A patch of exposed hydrophobic side chains bordered by charged residues poses a double problem: a binder must displace water from the nonpolar surface without stranding the charges around it. The site considered here, on an RNA polymerase sigma-70 region 2 domain-containing protein from Deinococcus, is such a patch, and the binder is a 73-residue helical miniprotein. All structures and changes in binding are computed, and none has been checked by experiment.

Target sequence: MEQDLRDIFRDPSSDQALQDSAILLQGLADGDEAALCLLHRQYAGQLLTLAMRQGLSNPEQAVEDAFMLMYRSAGCFTRCALEPSIWIIGMAFWHFRRMRSDSVGSP

Starting binder: SEEETKDLIFSILAAKKEPNPEEILNKKYDELKERLSKDFIDFLIEFVEEFPEKFPKKFKKFLIKFLKKLKND

Structure prediction before any mutation:
Amino acid sequence: MEQDLRDIFRDPSSDQALQDSAILLQGLADGDEAALCLLHRQYAGQLLTLAMRQGLSNPEQAVEDAFMLMYRSAGCFTRCALEPSIWIIGMAFWHFRRMRSDSVGSP
Amino acid sequence: SEEETKDLIFSILAAKKEPNPEEILNKKYDELKERLSKDFIDFLIEFVEEFPEKFPKKFKKFLIKFLKKLKND
């Protein structure tokens, strides 16, 4: 029997990234700390760039706090029919915006 | 509660996936007026403007108009 191309088509670099985000968010909802670590690996760079663009005084801490917010709020993702990346970025943007508001005196 | 507010916010954004998102949001108008603070309305406007490629242009245009009406009502 000829070896098929399933190894190529099942390479994580092609389709699995989108499934991994939804699976990882479900893992967060189930309290899986390993899922939190993997989400951090995937999204921390994007979120750090966003936090820096928002003018936050400590953007690295803001990113870590945003992941903790996602961890606490992952049940919300499982109840909505929203794309994982929009939910993740939305939760982080919400947190960063609130941190900006708490930084009184920054025009 | 904060959890209910998050559910409400993301249900608004999830309307983008519906065939008639305007009808969905208009049906929720009175609920949203009662439950959303002006700060959360501002968040939604800012988020959709910051990430325009994540939202269809028609949906974004309607949503911003809808949210501004909601804020001022």

Each variant edits the incumbent, the best binder so far, and is compared with it.

## Variant 1: position 14

Ala14→Trp enlarges a first-helix residue that grazes target Ala81 and Leu82. Predicted binding is greatly reduced. The indole reaches target Leu82 and Ile86, but binder Lys6 loses target Ser73 and Met91, suggesting that the bulk displaces the helix.

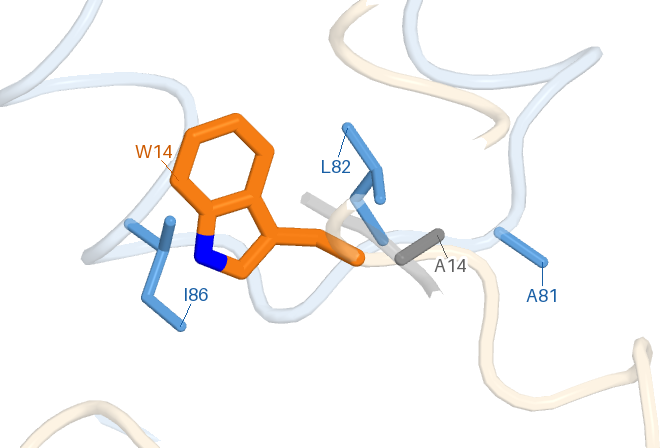
Ala14→Trp near target Ala81, Leu82 and Ile86, with the old side chain gray, the new one orange and target residues blue. Each close-up shows one of several predicted models, with close polar atoms joined by dashes; a bond that most other predictions lack is treated as absent in the text.

## Variant 2: positions 13, 39 and 54

Leu13→Phe, Asp39→Gln and Lys54→Gln alter residues that meet target Leu82, Arg97 and Ile86, respectively. The variant is predicted to bind far more weakly, and no reliable complex emerges. Losing the salt bridge to Arg97 may contribute, but the edits cannot be separated.

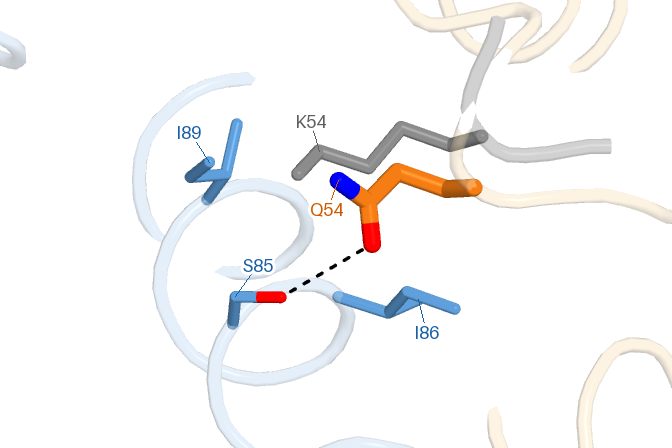
Lys54→Gln beside target Ser85, Ile86 and Ile89.

## Variant 3: positions 10, 42 and 54

Phe10→Ser removes a ring lodged among target Leu82, Trp87, Gly90 and Met91, while Asp42→Gln and Lys54→Asn change residues that brush target Arg97 and rest on Ile86. Predicted binding falls sharply. The pose is uncertain, though serine probably leaves a hydrophobic hollow unfilled.

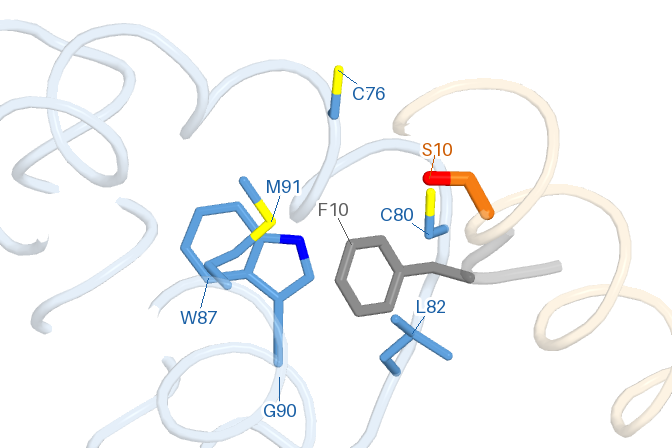
Phe10→Ser among target Leu82, Trp87, Gly90 and Met91.

## Variant 4: positions 27, 39 and 54

Lys27→Glu lies away from the interface, Asp39→Glu lengthens the partner of target Arg97, and Lys54→Phe replaces a loop residue lying against target Ile86. This variant is predicted to bind more tightly and becomes the incumbent. Glu39 now pairs with target Arg98, and Phe54 covers target Ile86 and Ile89. A ring plausibly suits these isoleucines better than lysine does, although its contribution is not isolated.

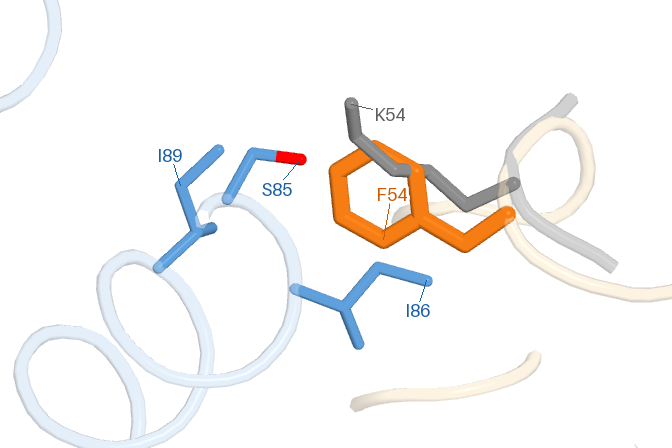
Lys54→Phe beside target Ser85, Ile86 and Ile89.

## Variant 5: position 51

Phe51→Leu shrinks a loop residue seated against target Leu50, Ile89 and Phe93. The edit is predicted to diminish binding greatly, and the binder can no longer be placed with confidence. Hydrophobicity alone appears insufficient here without the ring's size and shape.

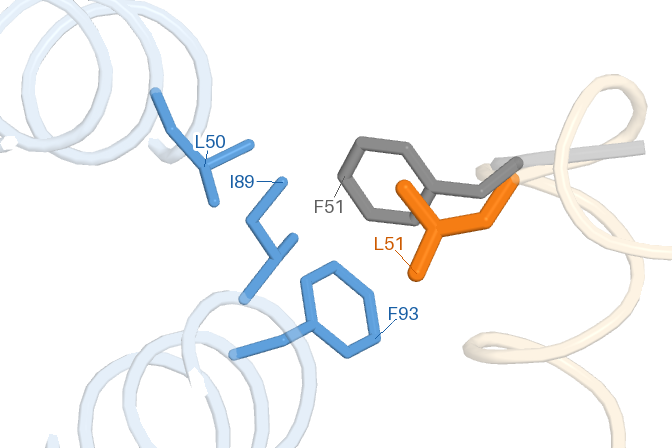
Phe51→Leu, overlaid on the earlier pose, with target Leu50, Ile89 and Phe93.

## Variant 6: position 11

Ser11→Asn changes a first-helix residue with no persistent target contact. Predicted binding is improved, and the edit is carried forward. Asn11 just reaches target Arg79 and Cys80. The longer amide may suit this polar edge, but such light contacts explain little.

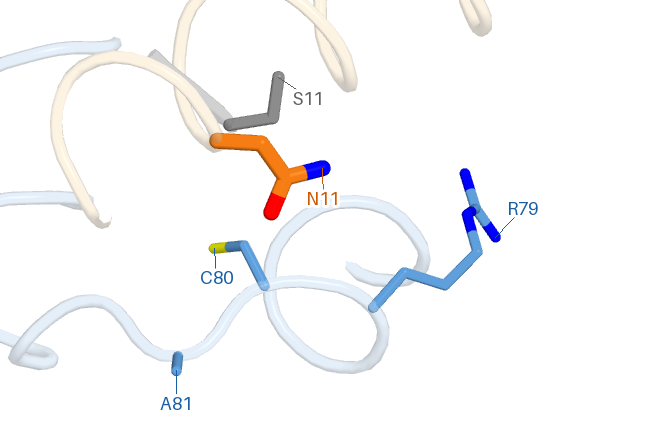
Ser11→Asn near target Arg79, Cys80 and Ala81.

## Variant 7: positions 2, 46 and 51

Glu2→Asp shortens the partner of target Arg98, Glu46→Arg reverses a charge paired with target Arg97 and Arg100, and Phe51→Tyr adds a hydroxyl beside target Leu50, Ile89 and Phe93. The variant is far inferior by the score and lacks a dependable pose. Charge repulsion and a buried hydroxyl are both plausible causes.

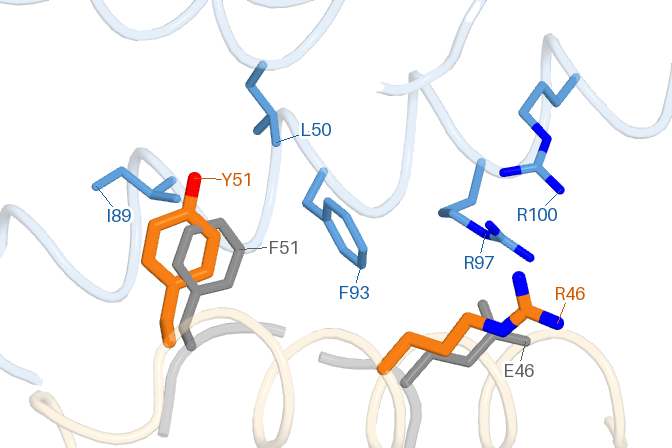
Glu46→Arg and Phe51→Tyr with target Leu50, Phe93, Arg97 and Arg100.

## Variant 8: position 16

Lys16→Leu replaces the residue salt-bridged to target Glu83. The variant is predicted to bind much worse. Leu16 finds no lasting partner, which suggests that the ion pair matters.

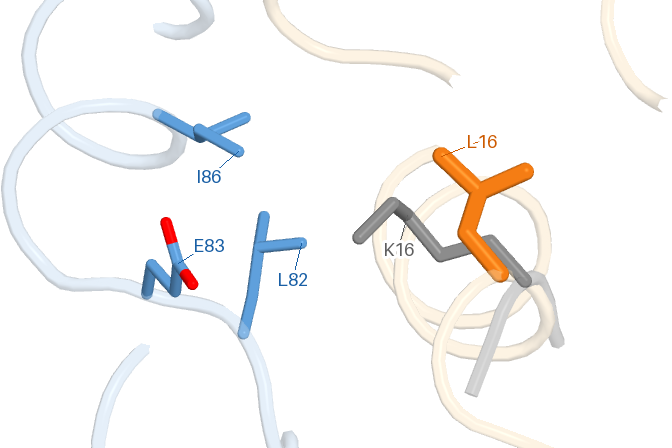
Lys16→Leu near target Leu82, Glu83 and Ile86.

## Variant 9: positions 10, 11 and 47

Phe10→Trp enlarges the ring beside target Trp87 and Gly90, Asn11→Glu places an acid near target Arg79, and Phe47→Ile removes a ring touching target Ile86, Ile89, Gly90 and Phe93. Predicted binding drops steeply, leaving the pose unresolved. Both phenylalanines approach the target backbone at Gly90, where a change of shape may be hard to accommodate.

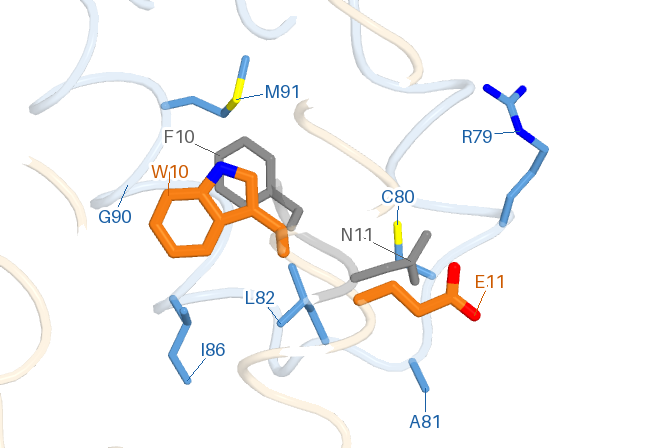
Phe10→Trp and Asn11→Glu with target Arg79, Leu82, Gly90 and Met91.

## Variant 10: positions 6, 16 and 47

Lys6→Val replaces a hydrogen-bond donor to target Ser73, Lys16→Arg alters the partner of target Glu83, and Phe47→Arg replaces the ring against target Ile86 and Phe93. Together they are predicted to weaken binding severely. No trustworthy pose results; burying a charge at position 47 is a likely cost.

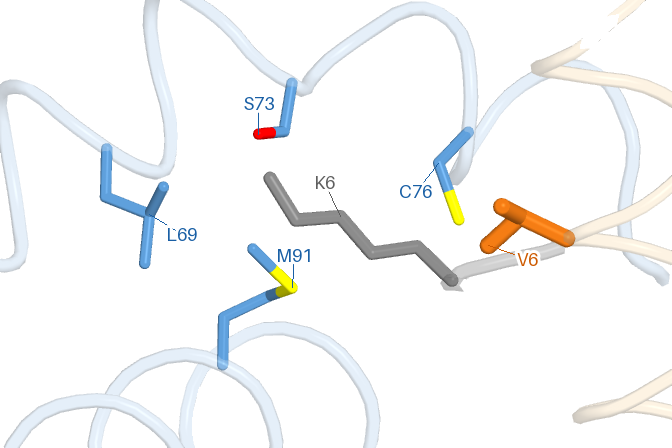
Lys6→Val, overlaid on the earlier pose, with target Leu69, Ser73, Cys76 and Met91.

## Variant 11: positions 14, 43 and 47

Ala14→Tyr enlarges a contact with target Leu82, Phe43→Ala removes a ring from target Phe93, Trp94 and Arg97, and Phe47→Glu puts an acid by target Ile86 and Ile89. Much weaker binding is predicted, with no settled pose. Stripping the third helix of these rings probably dismantles the hydrophobic center, and Tyr14 may add crowding.

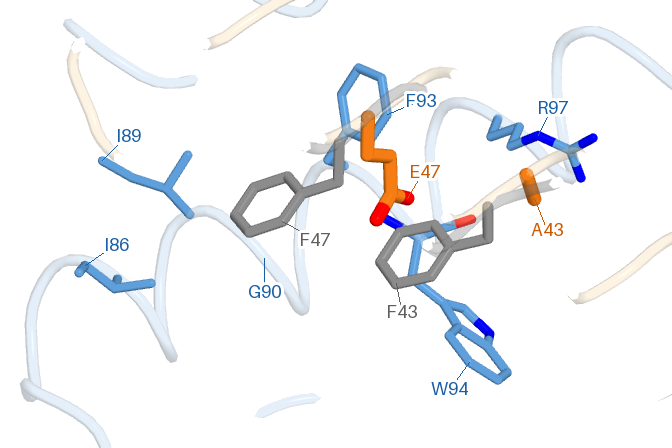
Phe47→Glu and Phe43→Ala, overlaid on the earlier pose, with target Ile86, Phe93, Trp94 and Arg97.

## Variant 12: positions 11, 13 and 17

Asn11→Leu, Leu13→Phe and Lys17→Arg face a target loop, where the old residues graze Cys80, rest on Leu82 and hydrogen-bond to the Ala81 backbone, respectively. The variant is markedly inferior by the score. Phe13 and Arg17 keep those partners, but Leu11 has none, and binder Lys6 and Ile9 lose their contacts, perhaps because the first helix shifts.

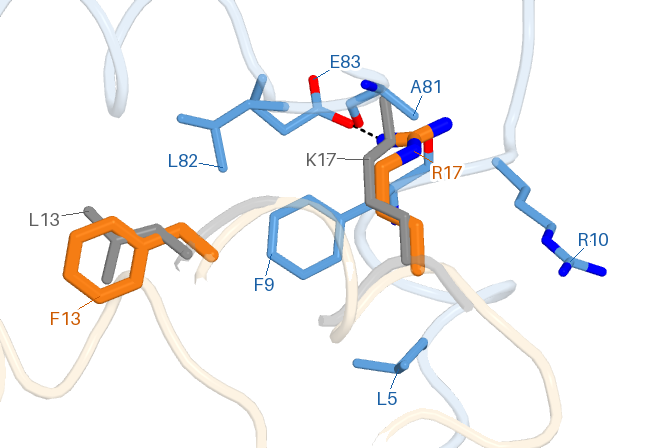
Lys17→Arg and Leu13→Phe with target Ala81, Leu82 and Glu83, the old binder overlaid on the new pose.

## Variant 13: positions 6, 11 and 39

Lys6→Phe replaces a residue touching target Ser73 and Met91, while Asn11→Ser and Glu39→Asp revert residues lightly touching target Arg79 and Arg97, respectively. Predicted binding is essentially unchanged, so the incumbent stands. Phe6 meets target Leu69, Cys76, Met91 and Trp94, and Asp39 regains its salt bridge to Arg97. A gain from the ring may be offset by the loss of Asn11.

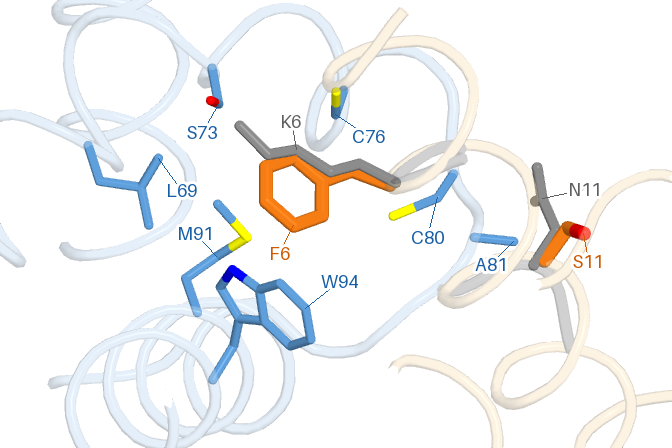
Lys6→Phe and Asn11→Ser with target Leu69, Cys76, Cys80, Met91 and Trp94.

## Variant 14: positions 2, 3 and 54

Glu2→Trp removes a salt bridge to target Arg98, Glu3→Tyr replaces an acid skimming target Arg79, and Phe54→Met replaces the ring on target Ile86 and Ile89. The variant is predicted to bind far worse. Trp2 reaches target Met91 and Trp94, and Tyr3 target Cys76, but Met54 retains only Ile89. The new contacts apparently cannot repay the lost charge pairing and packing.

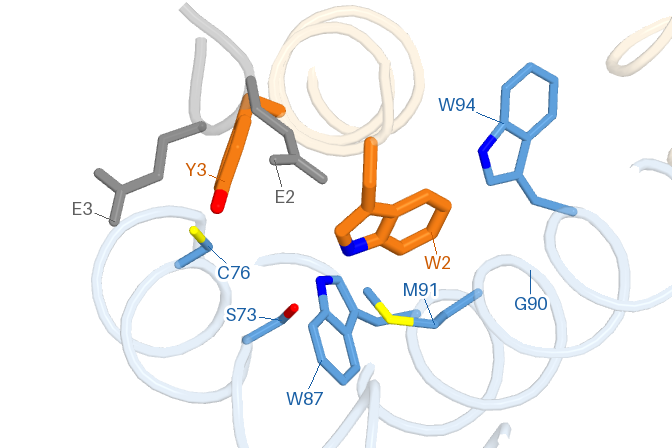
Glu2→Trp and Glu3→Tyr with target Cys76, Met91 and Trp94, the old binder overlaid on the new pose.

## Variant 15: positions 14, 16 and 17

Ala14→Thr, Lys16→Tyr and Lys17→Ala change the partners of target Leu82, Glu83 and Ala81, respectively. Predicted binding is strongly reduced. Thr14 touches target Ala81 and Leu82, Tyr16 leans on target Ile86, and Ala17 is disengaged. As in variant 8, the missing Glu83 salt bridge probably contributes.

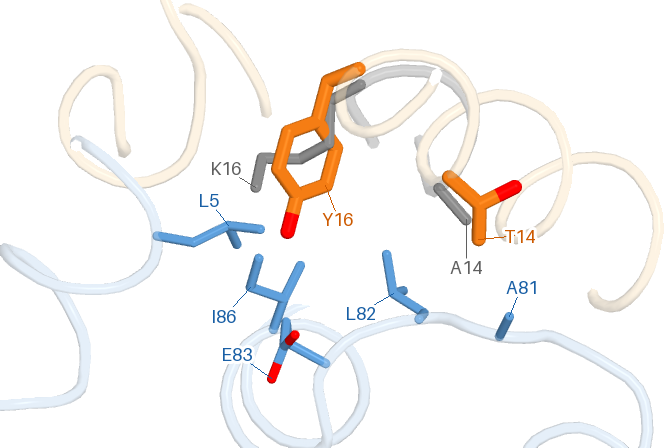
Lys16→Tyr and Ala14→Thr with target Ala81, Leu82, Glu83 and Ile86, the old binder overlaid on the new pose.

## Variant 16: position 3

Glu3→Lys reverses a charge in glancing contact with target Arg79. The edit is predicted to diminish binding. Lys3 only brushes target Cys76, which binder Phe10 no longer contacts. Repulsion from Arg79 is a reasonable explanation.

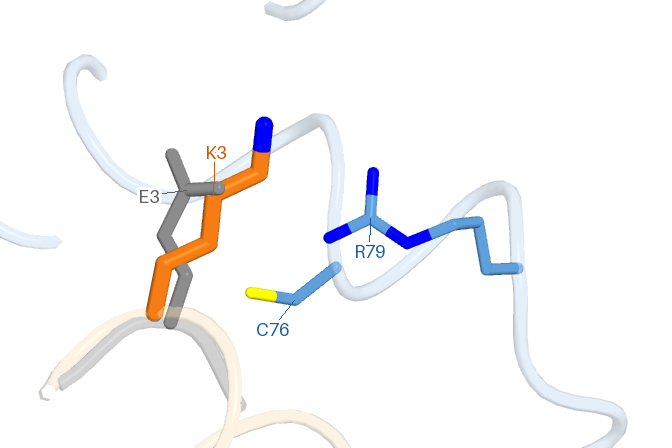
Glu3→Lys near target Cys76 and Arg79.

## Variant 17: position 51

Phe51→Val substitutes a short, branched side chain for the ring against target Leu50, Ile89 and Phe93. The variant is predicted to bind much more weakly. Valine reaches only Ile89; with the leucine result, this suggests that spanning the patch takes a phenyl ring.

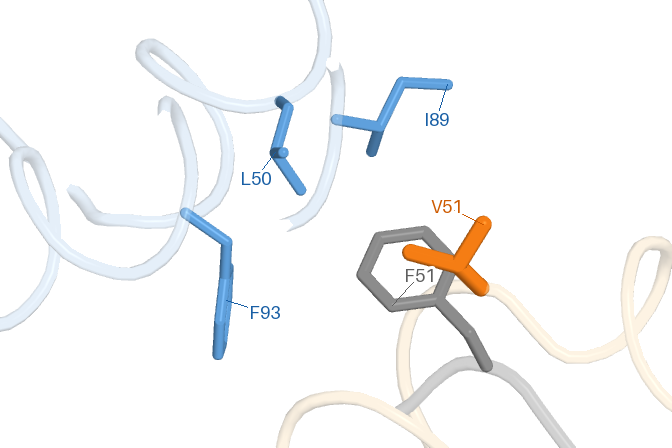
Phe51→Val with target Leu50, Ile89 and Phe93.

## Variant 18: positions 3, 6 and 70

Glu3→Gln neutralizes the acid near target Arg79, Lys6→Phe replaces the residue on target Ser73 and Met91, and Leu70→Ile lies outside the interface. The combination is predicted to boost binding and becomes the incumbent. Gln3 hydrogen-bonds to Arg79 and rests on target Cys76, while Phe6 spreads across target Leu69, Ser73, Cys76, Met91 and Trp94. Binder Glu2 switches from target Arg98 to Arg72, and binder Asp42 pairs with target Arg97. Broader nonpolar burial, this time with Asn11 retained, may explain the gain, though no edit is isolated.

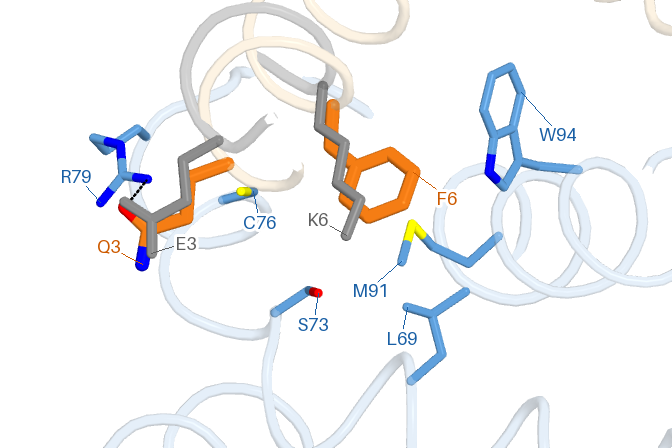
Lys6→Phe and Glu3→Gln with target Leu69, Ser73, Cys76, Arg79, Met91 and Trp94.

## The resulting design

Variant 18 is the best overall and is predicted to bind far more tightly than the starting binder. It carries Glu3→Gln, Lys6→Phe, Ser11→Asn, Lys27→Glu, Asp39→Glu, Lys54→Phe and Leu70→Ile.

Final sequence: SEQETFDLIFNILAAKKEPNPEEILNEKYDELKERLSKEFIDFLIEFVEEFPEFFPKKFKKFLIKFLKKIKND

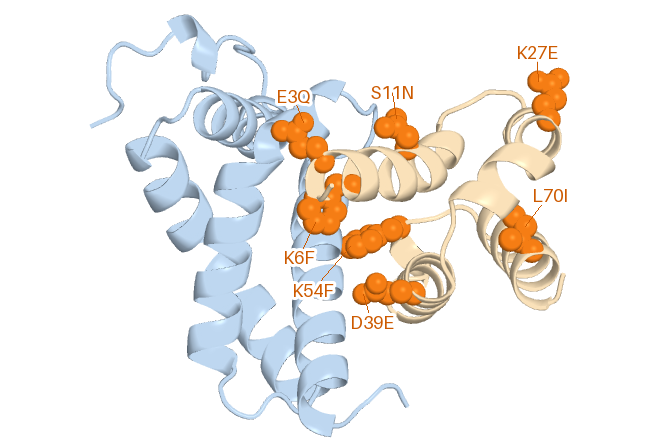
The final complex, with the target pale blue, the binder pale orange and side chains that differ from the start as orange spheres.

The predictions favor an aromatic center, with binder Phe10, Phe43, Phe47 and Phe51 covering the target helix from Ile86 to Trp94. The evidence is cleanest for Phe51, where neither leucine nor valine substitutes. Phe6 and Phe54 extend this surface, though both entered alongside other edits.

Around that center, the predictions favor matched polar groups: binder Lys16 for target Glu83, Lys17 for the target Ala81 backbone, and amides at positions 3 and 11 near target Arg79. Acids at binder positions 2, 7, 39, 42, 46 and 50 meet the target's bordering arginines. The predictions disfavor bulk at position 14 and possibly 13, positive charge at position 3 and probably 46, and small or charged replacements for the central phenylalanines.